Biochemist: The target is an ATP-binding protein from Streptomyces, possibly just one domain of it, with this sequence: MVYAEPMAQAVVEPAVRELMQQCADGQEPSTTVTLRGDDFNMCAHVRVRPTAPGQVRVSLACWVVNMDTARYFGSNPPSEDETRLPPDGTAAPDESLTSRVIGHLAARMHALDTPRPDDDGHLAVTVPLAAT

The starting design is a 90-residue minibinder: MLTRKEKIAVFAMKSAIELIEKYLPDEIMKLPQVYWTAKFLVEDLESGKRSISDEEADKVIRYLLVWLKRKYKKLGLEEKYEEVAKEVNS

Predicted starting complex, target first:
Amino acid sequence: MVYAEPMAQAVVEPAVRELMQQCADGQEPSTTVTLRGDDFNMCAHVRVRPTAPGQVRVSLACWVVNMDTARYFGSNPPSEDETRLPPDGTAAPDESLTSRVIGHLAARMHALDTPRPDDDGHLAVTVPLAAT
Amino acid sequence: MLTRKEKIAVFAMKSAIELIEKYLPDEIMKLPQVYWTAKFLVEDLESGKRSISDEEADKVIRYLLVWLKRKYKKLGLEEKYEEVAKEVNS
Repeated sequence: MVYAEPMAQAVVEPAVRELMQQCADGQEPSTTVTLRGDDFNMCAHVRVRPTAPGQVRVSLACWVVNMDTARYFGSNPPSEDETRLPPDGTAAPDESLTSRVIGHLAARMHALDTPRPDDDGHLAVTVPLAAT
Repeated sequence: MLTRKEKIAVFAMKSAIELIEKYLPDEIMKLPQVYWTAKFLVEDLESGKRSISDEEADKVIRYLLVWLKRKYKKLGLEEKYEEVAKEVNS
């Protein structure tokens, strides 16, 4: 099943368009959006920031949430070494998924450049506000 | 409807979600995988889309009590953990 195109089209692009409307006077609005699937859920963090008149910079990070409770909750609690916490497992971006989603987004929104990492390491593209 | 163990598991998951959302809002991208799994599992359990056995629920509860204890201690909020633990064990 191809996840990246529906994620870009159904979830991420609408979020970008909503955030564009909030992106005034140097604001950098962001949101987290999800696409619920049968066996998995996909999440994306989307940020929009102004760059120049008529365009915005869109950054994206995507990850997959595995609904296997045995993996995340079903094991026994960590060992009795109380100086160590269970791994606080950051939801690291899935680089392959993120690259595919932002590629579809870029095509759909007529991006002015190719995806490349921003200061925070998230992939980003510049898109025109007048795009259809 | 939710079983008794499912209700307790949901309470523990909501406690963890509340901790993260209230005290760590600027780190959404860095939220632990358990946050997202808990958020979606609560939605599925409460909607009836999914159910879990008492054994699975006990594992969820045990894991989250350890997680909550460690996080509340790090935040200096041990009394909030004790409230959660009391409710879980009631």

Where do they meet?

Structural biologist: The structures and binding effects are all computational predictions, with no experimental measurements behind them. The binder's third helix lies across target strands bearing Thr32, Thr34, Arg36, Cys43 and Trp63. Its fourth helix meets the target's helical Thr69 and Phe73, and a long loop that includes Pro78 and Leu85.

Biochemist: The first variant changes the binder's Phe40 to His, Arg50 to Tyr, Leu64 to Met and Arg70 to Lys. Phe40 nestles among target Thr34, Arg36, Val65 and Met67; Arg50 hydrogen-bonds to target Met67 and Thr69; Leu64 and Arg70 touch target Phe73 and Leu85, respectively. True or false: this strengthens predicted binding.

Structural biologist: False; predicted binding weakens, and no reliable complex emerges. Polar histidine may suit Phe40's largely greasy site poorly, but the substitutions can't be judged separately.

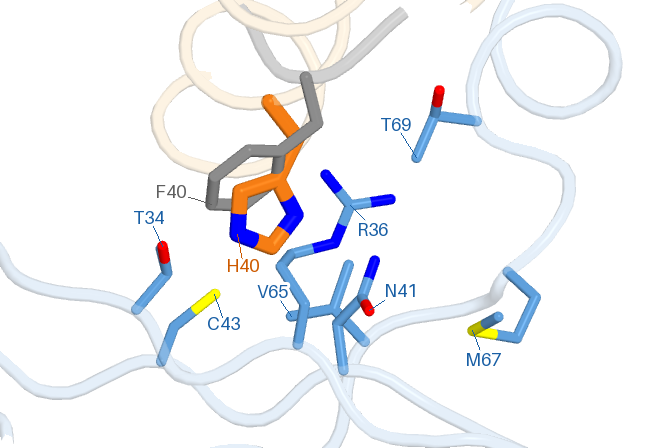
Phe40 to His near target Thr34, Arg36, Val65 and Met67, with the old side chain gray, the new one orange and target residues blue. In every panel, a dashed line is a polar contact in that particular model; a bond that most other predictions lack is treated as absent in the text.

Biochemist: Trp36, in the binder's third helix, rests on target Thr32, Cys43, Trp63 and Val65. Is predicted binding gained or reduced with Trp36 to Tyr?

Structural biologist: Gained, by a large margin, so this becomes the incumbent, the design to beat. Tyrosine contacts target Thr34, Cys43 and Val65. Binder Pro32 now reaches target Trp63, and binder Gln33 hydrogen-bonds to the target backbone at Val64 and Asn66. The smaller ring probably lets the helix settle more snugly.

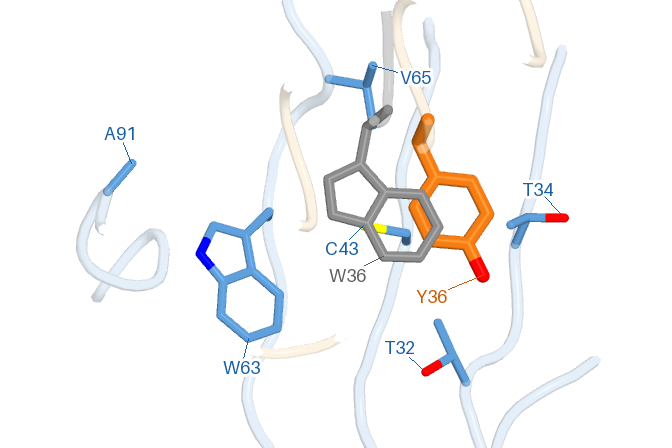
Trp36 to Tyr among target Thr32, Thr34, Cys43, Trp63 and Val65.

Biochemist: Next come Lys30 to Arg, Leu31 to Met, Tyr36 to Phe and Leu41 to Ile. Lys30 and Leu31 lie by the target loop at Asp88, Tyr36 sits on the strands, and Leu41 touches target Thr69. Upgrade or downgrade?

Structural biologist: Neither; a sideways move in predicted binding, so the incumbent stays. Arg30 and Met31 find no lasting partners, Phe36 keeps tyrosine's contacts and adds target Thr32, and Ile41 adds target Met67. Ring size may matter more than the hydroxyl at 36, though opposing effects could cancel.

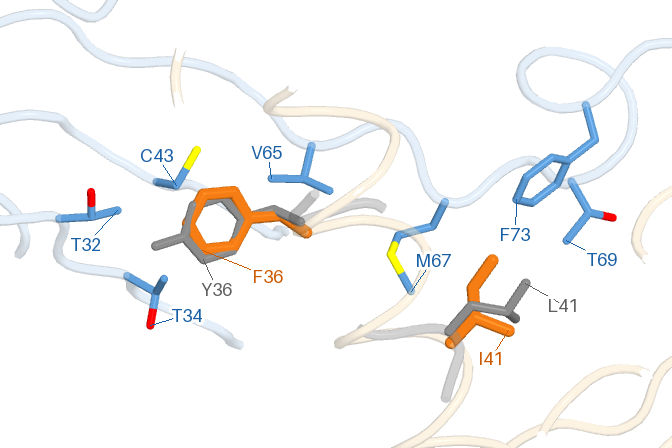
Tyr36 to Phe and Leu41 to Ile, with target Thr34, Cys43, Met67 and Thr69.

Biochemist: Trp67, in the binder's fourth helix, only grazes target Asp88. With Trp67 to Tyr, would you expect a stronger or weaker binder?

Structural biologist: Neither; it's predicted to be comparable, and isn't kept. Tyrosine leans more firmly on Asp88, but a ring against a carboxylate probably earns little.

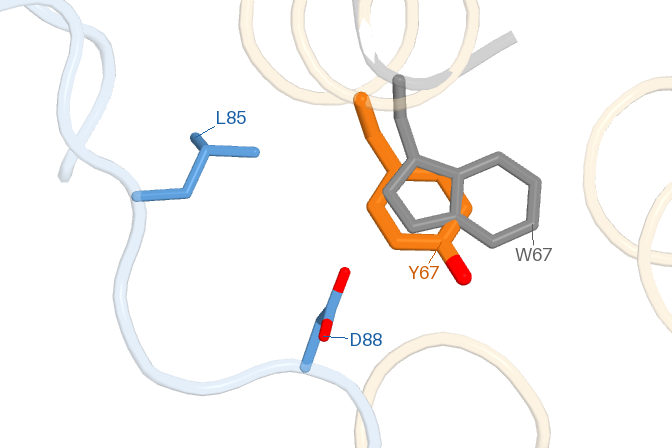
Trp67 to Tyr beside target Leu85 and Asp88.

Biochemist: In that same helix, Glu56 hydrogen-bonds to target Thr69. True or false: Glu56 to Leu strengthens modelled binding.

Structural biologist: False; modelled binding gets weaker. Leucine touches target Thr69 and Ala70 but cannot accept a hydrogen bond, and the added contact apparently doesn't compensate.

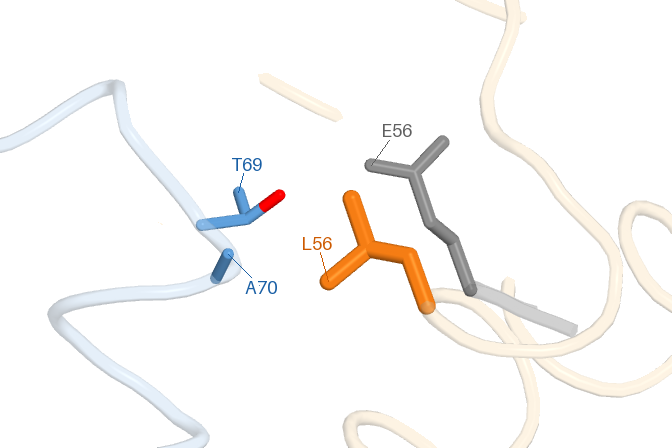
Glu56 to Leu near target Thr69 and Ala70.

Biochemist: Lys30, in the binder's second helix, brushes target Asp88, Gly89 and Thr90. Is binding gained or reduced with Lys30 to Tyr?

Structural biologist: Sharply reduced, in the prediction. Tyrosine settles against target Pro87 and the binder shifts. Its Tyr63 and Arg70 gain hydrogen bonds to the long loop, but Thr37 and Glu56 lose theirs to target Asn66 and Thr69. A rigid ring at this edge may pull the interface out of register.

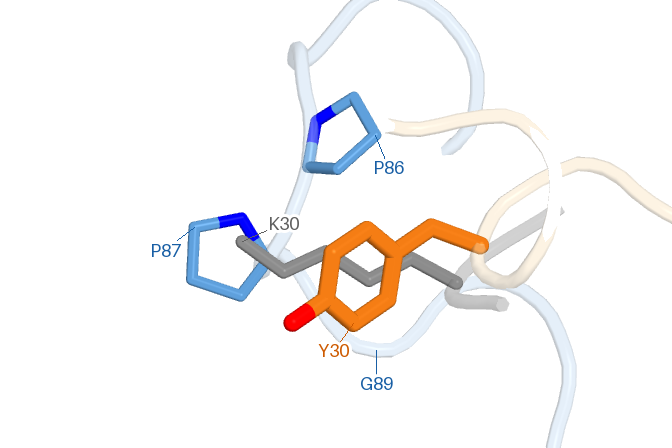
Lys30 to Tyr beside target Pro86, Pro87 and Gly89.

Biochemist: Now Phe40 to Tyr, Asp44 to Glu, Lys69 to Phe and Lys71 to Met. Phe40 fills its site by target Val65 and Met67, Asp44 and Lys71 form salt bridges with target Arg36 and Asp88, respectively, and Lys69 has no regular partner. Upgrade or downgrade?

Structural biologist: A large predicted downgrade, with no trustworthy placement of the binder. The added hydroxyl and longer acid could crowd the area around target Arg36, and methionine can't form a salt bridge, but no single cause is established.

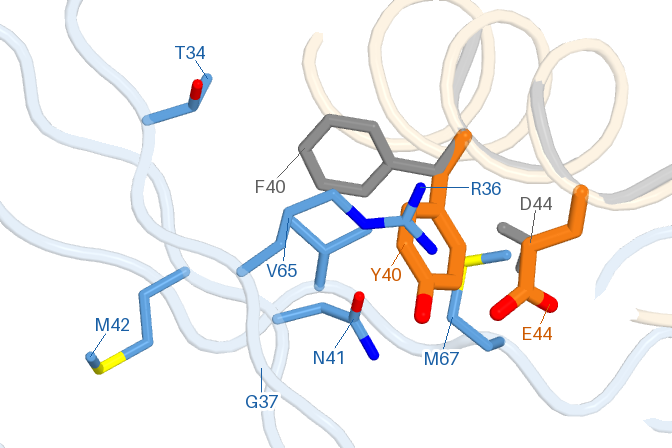
Phe40 to Tyr and Asp44 to Glu, overlaid on the earlier design's pose, near target Arg36, Asn41 and Met67.

Biochemist: The binder's Arg70 lies against target Leu85 and pairs with target Asp88. Would Arg70 to Gln make a stronger or weaker binder?

Structural biologist: Neither; predicted binding is comparable, and arginine stays. Glutamine keeps the Leu85 contact without the salt bridge, suggesting that this charge pair contributes little.

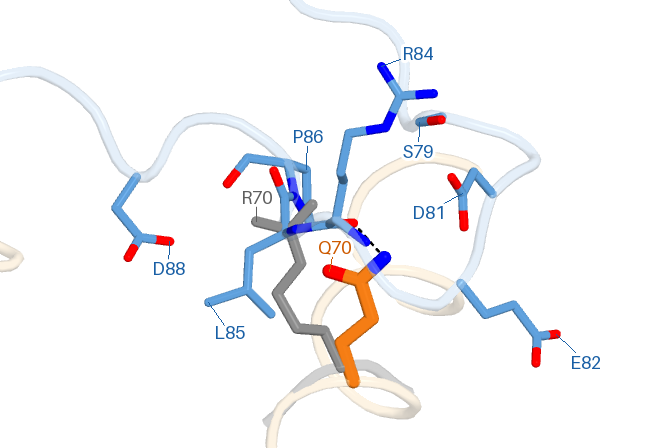
Arg70 to Gln near target Leu85 and Asp88.

Biochemist: Leu31, in the loop before the binder's third helix, touches target Asp88. True or false: Leu31 to Trp improves predicted binding.

Structural biologist: False; it's essentially unchanged, so the incumbent holds. Tryptophan only skims target Arg84. Binder Arg70 gains a hydrogen bond to target Pro78 while binder Val34 loses one to target Tyr72. The extra bulk seems to find no pocket.

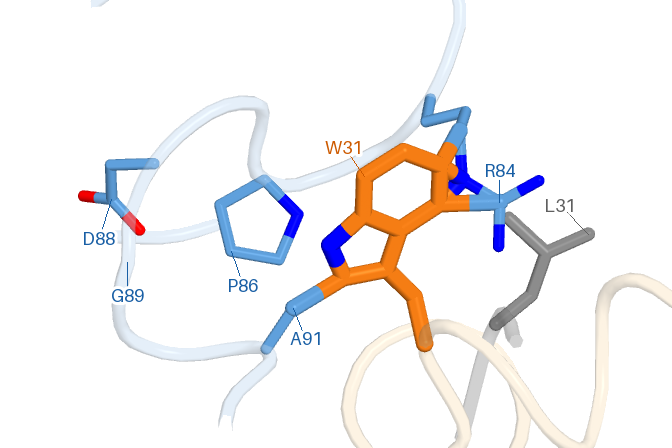
Leu31 to Trp near target Arg84, Pro86 and Asp88.

Biochemist: Ala38, in the third helix, makes no consistent target contact. Is binding gained or reduced with Ala38 to Ile?

Structural biologist: Gained, the prediction says, giving a new incumbent. Isoleucine reaches target Leu85, plausibly burying hydrophobic surface that alanine is too short to cover. Contacts also rearrange: binder Met29 and Pro32 meet target Thr31 and Thr32, while binder Gln33 lets go of target Asn66 and Tyr72.

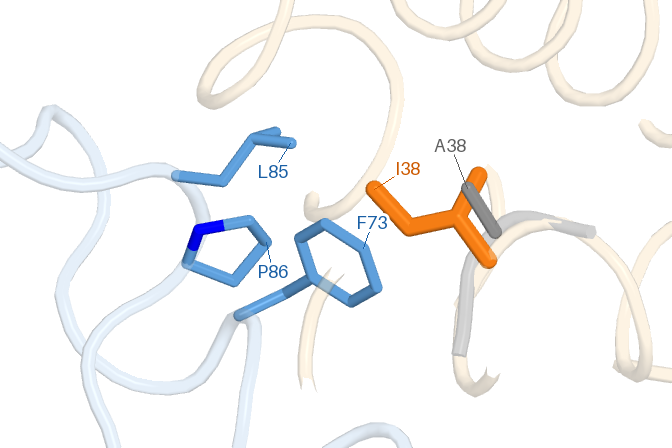
Ala38 to Ile with target Phe73, Leu85 and Pro86.

Biochemist: Further along that helix, Asp44 forms a salt bridge with target Arg36. Is Asp44 to Gln an upgrade or a downgrade?

Structural biologist: A steep predicted downgrade; the binder no longer takes up a dependable position. Glutamine is neutral and longer, so a short acid facing Arg36 looks important. The earlier variant containing Glu44 fits that reading, but doesn't isolate length.

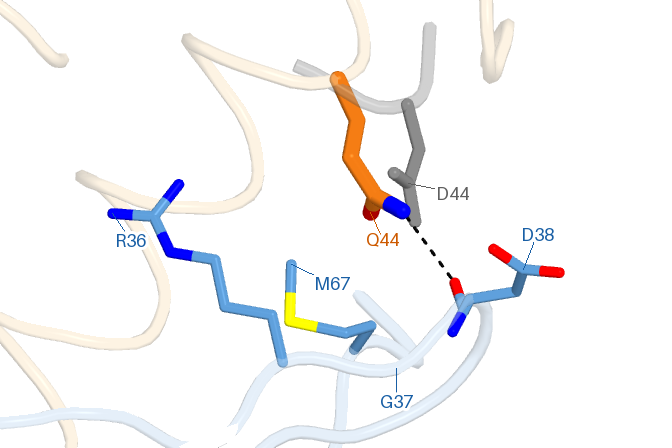
Asp44 to Gln beside target Arg36 and Met67.

Biochemist: Consider Ile28 to Val, Phe40 to Ala, Asp58 to His and Tyr63 to Arg. Ile28 grazes target Thr32, Phe40 occupies its usual site, Asp58 has no stable partner, and Tyr63 lies among target Phe73, Pro78 and Leu85. Stronger or weaker?

Structural biologist: Predicted to be much weaker, without a credible complex. Alanine would leave a cavity and arginine would put charge among hydrophobic residues. Either could be costly, but their shares are unknown.

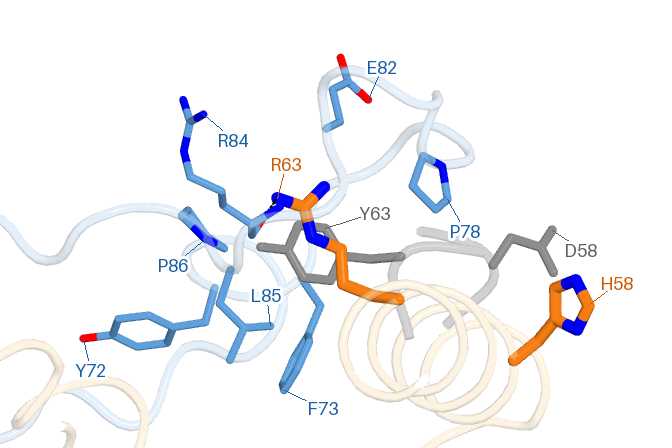
Tyr63 to Arg and Asp58 to His, with target Phe73, Pro78 and Leu85.

Biochemist: In the present incumbent, Trp67 contacts target Arg84 and Leu85 and hydrogen-bonds to the Arg84 backbone. True or false: Trp67 to Tyr strengthens predicted binding here.

Structural biologist: False; it weakens. Tyrosine loses those contacts and just brushes target Pro78. This substitution looks neutral before Ile38 arrives, probably because tryptophan has little to do in that earlier arrangement.

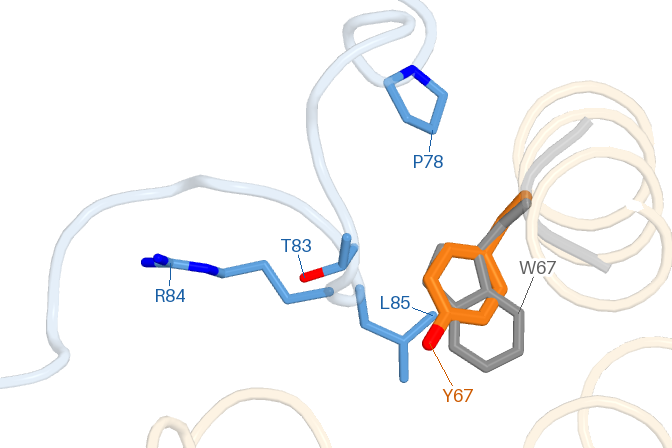
Trp67 to Tyr near target Pro78, Arg84 and Leu85.

Biochemist: Ile28, in the second helix, makes only glancing contact with target Thr32. Is binding gained or reduced with Ile28 to Ala?

Structural biologist: Reduced, as modelled. Alanine doesn't hold that contact, binder Met29 leaves target Thr31, and binder Tyr36 loses a hydrogen bond to target Thr32. Isoleucine may brace its neighbours.

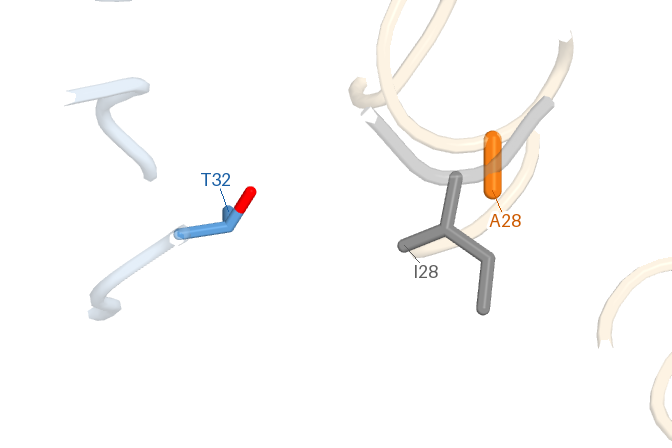
Ile28 to Ala beside target Thr32.

Biochemist: Take Glu27 to Leu, Leu31 to Glu, Arg62 to Lys and Lys71 to Leu. Glu27 has no lasting partner, Leu31 touches target Ala91, Arg62 skims target Asn76, and Lys71 hydrogen-bonds to the target's Thr83 backbone. Upgrade or downgrade?

Structural biologist: A predicted upgrade, and all four enter the incumbent. Glu31 forms a salt bridge with target Arg84, and binder Gln33 trades its hydrogen bond with target Val64 for bonds to Trp63 and Thr90. Leu27, Lys62 and Leu71 make little or no contact. The charge pair is a plausible contributor, but no variant tests it alone.

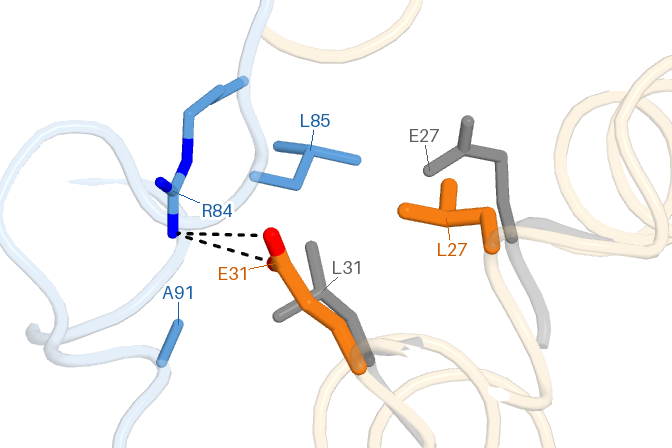
Leu31 to Glu and Glu27 to Leu, with target Arg84, Leu85 and Ala91.

Biochemist: Glu56 still touches and hydrogen-bonds to target Thr69. Would Glu56 to Phe give a stronger or weaker binder?

Structural biologist: Weaker, by prediction. The ring contacts target Thr69, Ala70 and Phe73, but the hydrogen bond is gone, and binder Leu41 loses target Met67. As with leucine, hydrophobic contact seems a poor exchange for that bond.

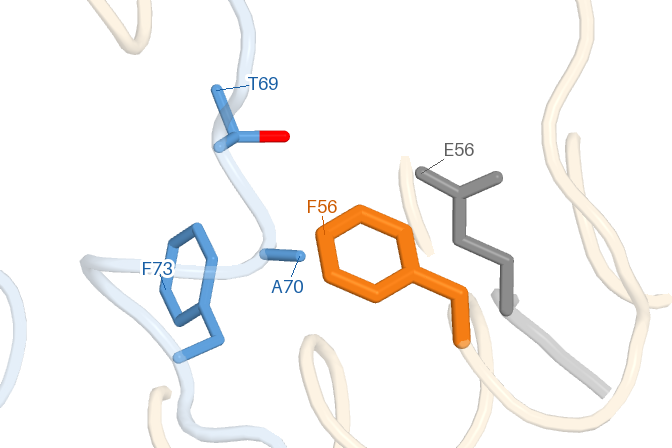
Glu56 to Phe near target Thr69, Ala70 and Phe73.

Biochemist: Which design is best overall?

Structural biologist: The one carrying Glu27 to Leu, Leu31 to Glu, Trp36 to Tyr, Ala38 to Ile, Arg62 to Lys and Lys71 to Leu. It is predicted to bind far better than the start, with a confidently modelled interface: MLTRKEKIAVFAMKSAIELIEKYLPDLIMKEPQVYYTIKFLVEDLESGKRSISDEEADKVIKYLLVWLKRLYKKLGLEEKYEEVAKEVNS

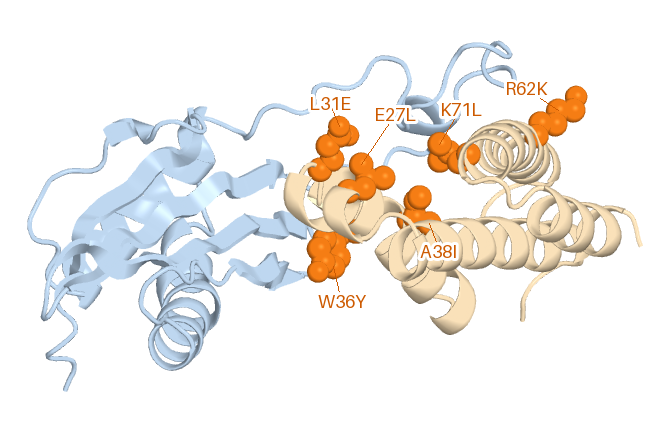
The final complex, with the target pale blue, the binder pale orange and side chains that differ from the start as orange spheres.

Biochemist: So what does this target want from a binder?

Structural biologist: The predictions favor an aromatic ring smaller than tryptophan at binder position 36, over the target's strands, and hydrophobic cover for target Leu85 from Ile38 and Trp67. They favor aspartate at 44 facing target Arg36, and a hydrogen-bonding glutamate at 56 for target Thr69. Phe40 and Tyr63 make broad contacts and seem worth keeping, as does Glu31 opposite target Arg84, though the evidence for these comes from combined substitutions. They argue against neutralizing Asp44, making 56 hydrophobic, trimming Ile28 to alanine or putting tyrosine at 30.